Editing a minibinder against a Deinococcus transposase

Our target is an IS200/IS605 family transposase from Deinococcus, possibly just one domain of it: MHMAGERSTRHAHFNLNYHLVFTPKYRRRSFFGPSRERLMEIFTATCAERDWLIRGMEVMPDHVHIFVSCPPKWSPSDIAKILKGVSARLMLQEFPELRRRGHLWTNAYYVGSAGNISADVIQRYIENQRKAQVDDDGV

We start from this minibinder: MKTDEERAVEILREVAEGIEGMTVAEADAFVKRKAAENPDLFNNIAVDEGEEGELLLTIFVDPHAMYQFTLAELTALLAR

All the structures and outcomes here come from computation, and none has been measured in an experiment.

The first trial makes two edits to the binder, A46T and E49D, and scores level with the starting design, which we keep. In the binder's first strand, A46 rests against the target's N107 and A108, while threonine touches only A108. The shorter acid at position 49 trades a salt bridge with the target's R101 for one with K25, perhaps an even exchange.

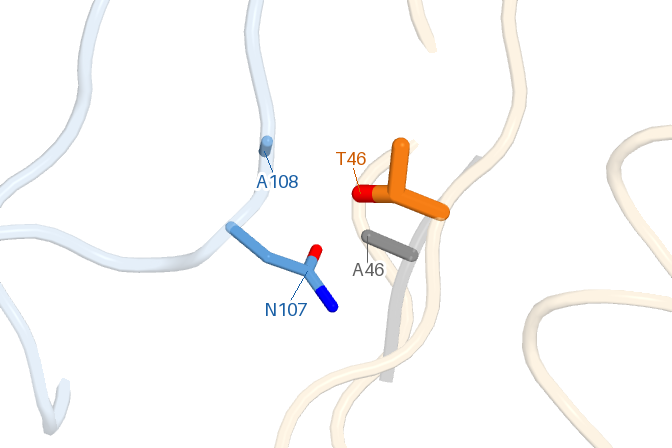
A46T beside the target's N107 and A108, with the old side chain gray, the new one orange and target residues blue. In every panel, a dashed line is a polar contact in that particular model; the text follows the consensus of the predictions, so the two can differ.

Next, L41I with E49R is predicted to be tolerated, without gain, so neither is kept. The binder's loop residue L41 only grazes the target, and isoleucine finds no lasting contact. R49 gives up the salt bridge to the target's R101, but its backbone hydrogen bonds to K25. That bridge appears dispensable.

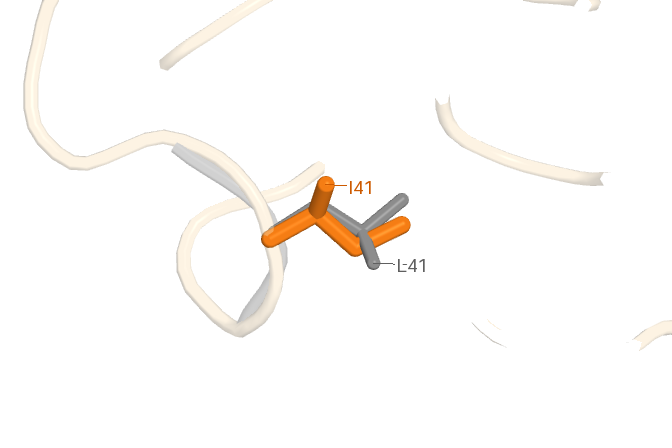
L41I, with the old binder laid onto the new pose and no target residue in range.

G53R leaves predicted binding about the same and is set aside. In the binder's second strand, glycine has no steady partner. Arginine reaches the target's R101, but this brings two positive charges together, which may cancel any benefit from packing.

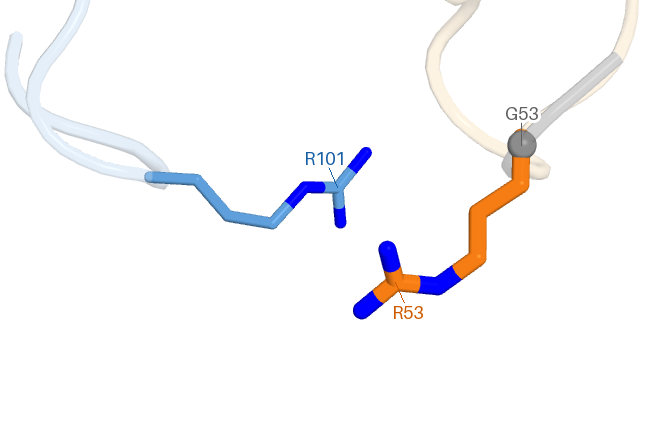
G53R and the target's R101.

V9L, in the first helix, scores on a par with the starting design, so valine stays. Its contact with the target's Y125 disappears, as does nearby packing against I122. Meanwhile the binder's H64 gains hydrogen bonds to the target's Y125 and Q129, possibly compensating.

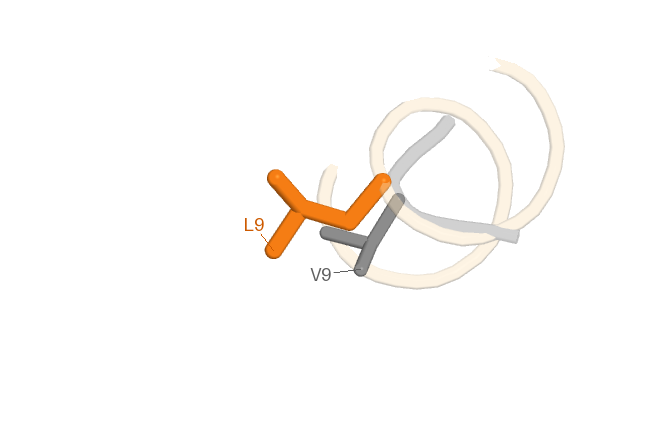
V9L, with no target residue near enough to draw.

Y67E, in the third strand, is neutral in the calculation and is not adopted. Tyrosine lies against the target's Q123, I126 and R130 and hydrogen bonds to E127. Glutamate keeps none of this, which suggests that these contacts contribute little, however convincing they look.

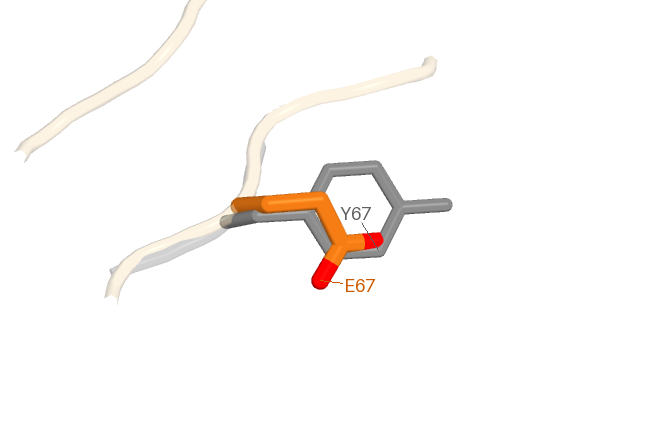
Y67E, with no target residue in range.

D28I, in the second helix, underperforms in silico and is dropped. Aspartate only brushes the target's N107, and the isoleucine variant cannot be placed on the target with confidence. So light a contact does not explain the loss.

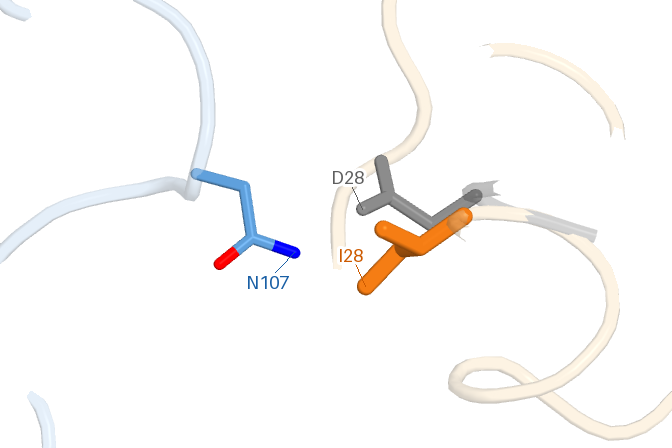
D28I laid onto the earlier design's pose, near the target's N107.

E51D outperforms the starting design in silico and becomes the best design so far. In this binder loop, glutamate touches the target's Y26 and forms a salt bridge with R100. Aspartate still touches both, but forms salt bridges with the target's K25 and R28, and its backbone hydrogen bonds to Y26. The charge is unchanged, so the likely advantage is reach: one methylene less seems to suit this basic target loop.

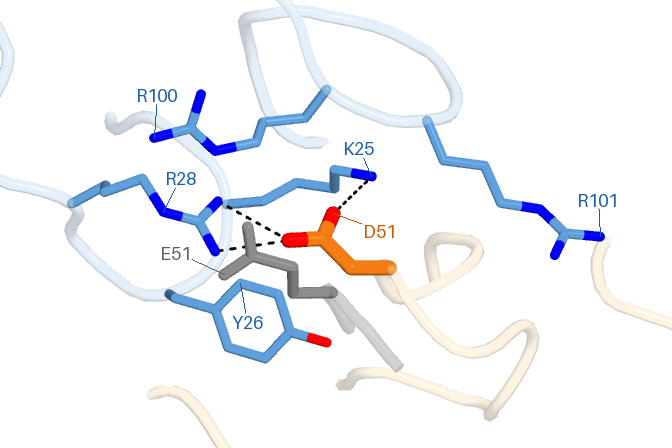
E51D among the target's K25, Y26, R28, R100 and R101.

Now A46G comes together with L77F. The pair is strongly favored by the calculation, and both join D51 in the best design so far. Without alanine's methyl group, position 46 hardly meets the target's N107 and A108, while the binder's N44 gains packing against the target's Y109. In the third helix, leucine touches the target's Y125 and Q129, whereas phenylalanine has no stable partner. Glycine may let the first strand settle better, but the contacts do not readily explain so large a gain, and we cannot credit either edit alone.

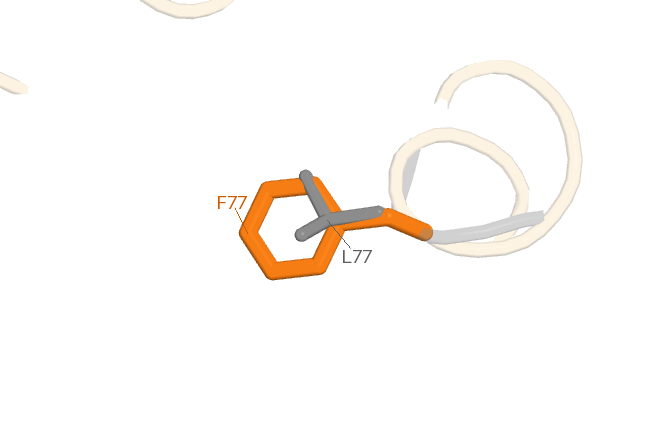
L77F, with no target residue close enough to show.

M66Q scores about the same as the best design so far, and methionine remains. From the third strand, it contacts the target's T23, R27 and H63. Glutamine, similar in length but polar, loses H63 and a backbone hydrogen bond to R27. New hydrogen bonds from the binder's backbone to the target's R101 may make up the difference.

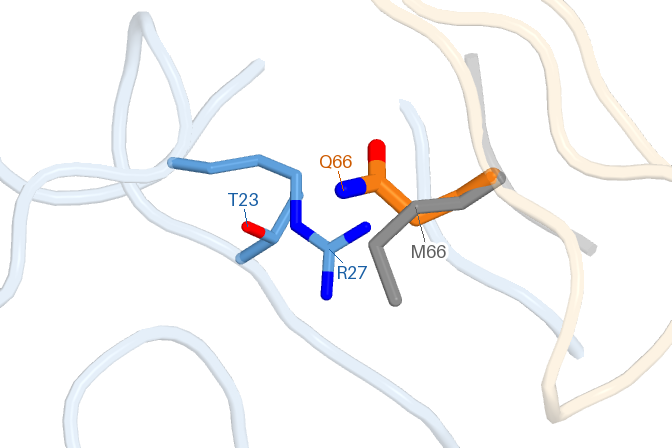
M66Q beside the target's T23 and R27.

I11V makes no appreciable difference to predicted binding and is not carried forward. Neither side chain at this first-helix position steadily touches the target, so trimming it plausibly leaves the interface alone.

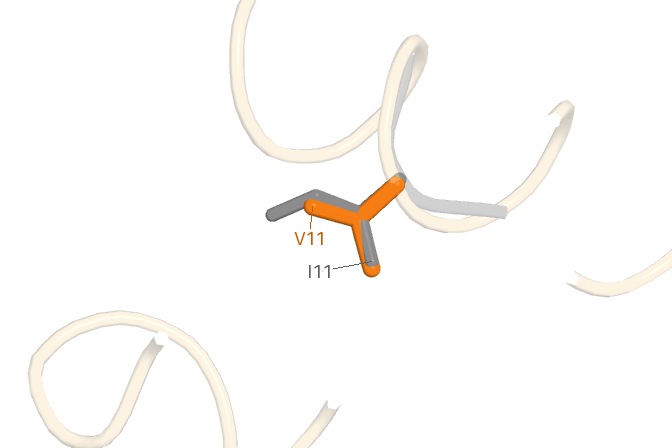
I11V, with no target residue nearby.

With G46N, predicted binding is much weaker, and we keep glycine. Asparagine presses against the target's A108, which glycine only skims, and the binder shifts. Its V47 loses a backbone hydrogen bond to the target's N107, and its N44 loses packing on the target's Y109. New salt bridges elsewhere do not rescue it. Asparagine may disturb the strand's fit, although size alone is unlikely to be the reason, since threonine is tolerated in place of alanine in the first trial.

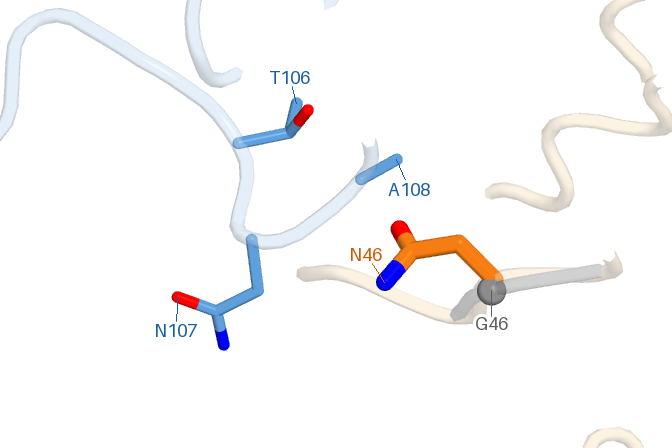
G46N against the target's T106, N107 and A108.

D51E with M66Q scores below the best design so far and is discarded. Glutamate again pairs with the target's R100 at the expense of K25 and R28, and the binder's Q66 retains only the target's H63. Because M66Q alone is neutral, the longer acid is the likely cause, in agreement with the earlier E51D trial.

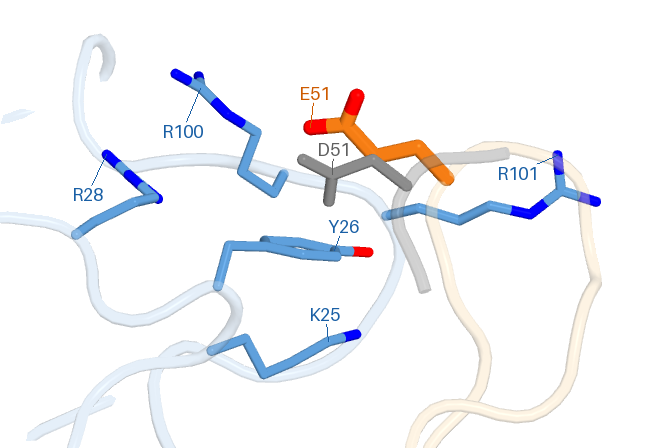
D51E with the target's K25, Y26, R28, R100 and R101.

D48V is predicted to be severely damaging, so aspartate stays. From the first strand, it nestles among the target's K25, T106 and N107, hydrogen bonding to both the backbone and the side chain of N107. Valine's side chain cannot form such bonds, a plausible cause, though the variant has no reliable modelled placement to inspect.

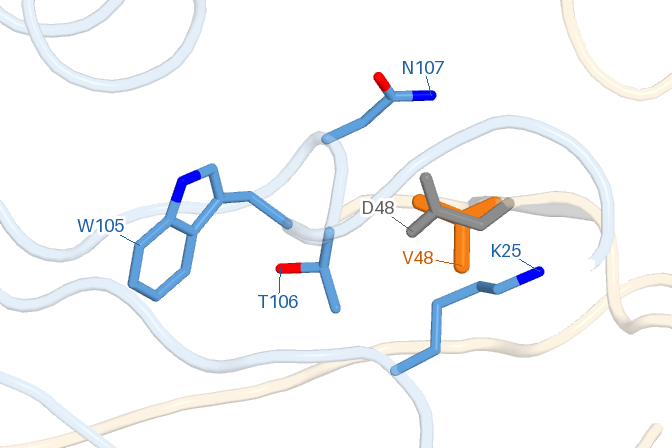
D48V laid onto the earlier design's pose, with the target's K25, W105, T106 and N107.

G50M paired with P63A is disfavored by the calculation, and neither is kept. Methionine adds packing on the target's Y26, which glycine scarcely reaches, but the binder's neighboring D51 loses its own packing there and its salt bridge to the target's K25. In a binder loop, P63 spans the target's H19 and Y110, while alanine reaches only Y110. Either edit could be responsible.

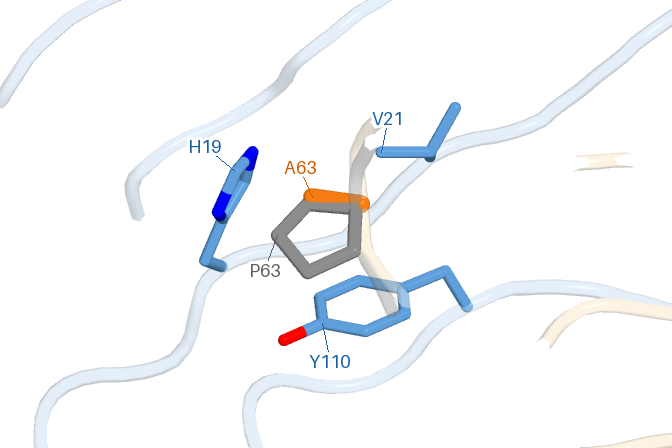
P63A near the target's H19, V21 and Y110.

Q68Y, in the third strand, scores far below the best design so far and is rejected. Glutamine lies along the target's Y26 and R27 and hydrogen bonds to the backbone of both. With tyrosine, no trustworthy arrangement of the complex emerges. Presumably a bulky ring cannot replace the amide against this loop.

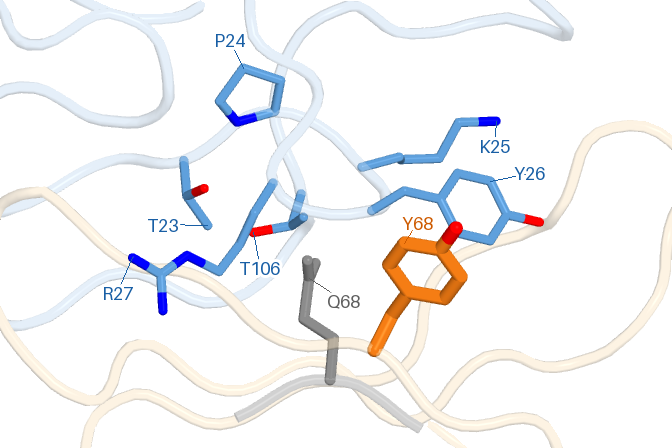
Q68Y laid onto the earlier design's pose, with the target's T23 through R27 and T106.

L56E with F77I underperforms by a wide margin in silico, and both are left behind. In the second strand, leucine rests on the target's K25 and Y26. Glutamate keeps only Y26, and the binder's Q68 loses its hydrogen bond to that residue's backbone. Neither side chain at position 77 holds a target contact. Putting a charge where leucine packs is a plausible cause, but this trial does not separate the edits.

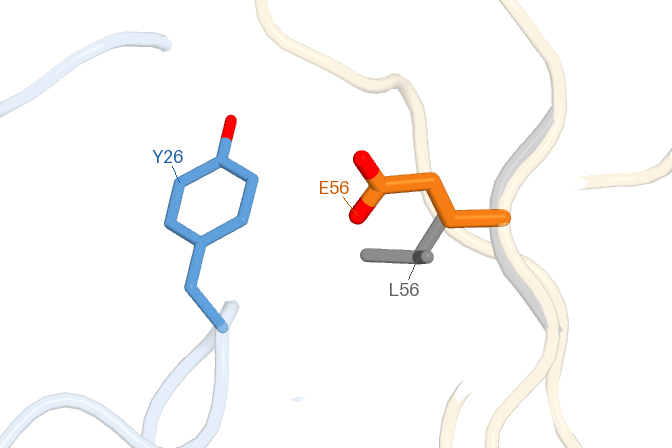
L56E beside the target's Y26.

The best design overall carries A46G, E51D and L77F, and scores far above the start, with a confidently predicted interface: MKTDEERAVEILREVAEGIEGMTVAEADAFVKRKAAENPDLFNNIGVDEGDEGELLLTIFVDPHAMYQFTLAELTAFLAR

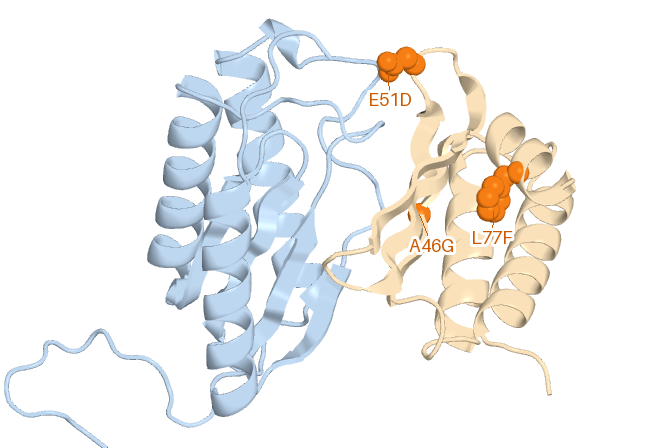
The final complex, with the target pale blue, the binder pale orange and the side chains that differ from the start as orange spheres.

So what does this target want? The predictions favor a binder whose strands and loops engage two target stretches, T23 to R28 and T106 to V111. They favor a short acid at binder position 51 for the target's K25 and R28, aspartate at 48 for the target's N107, and glutamine at 68 for the backbone of the target's Y26 and R27. They also favor glycine at 46 together with phenylalanine at 77.

Nonpolar packing comes from the binder's L56 and P63, both tested only in paired edits, and its untested F60, which lies on the target's V21, T23 and A108 to Y110. Binder positions 9, 11, 41, 49, 53, 66 and 67 tolerate the edits tried.

The predictions argue against lengthening the acid at binder position 51, and against isoleucine at 28, asparagine at 46, valine at 48 and tyrosine at 68. Less certainly, they discourage a charge at 56, added bulk at 50 and removing the proline at 63.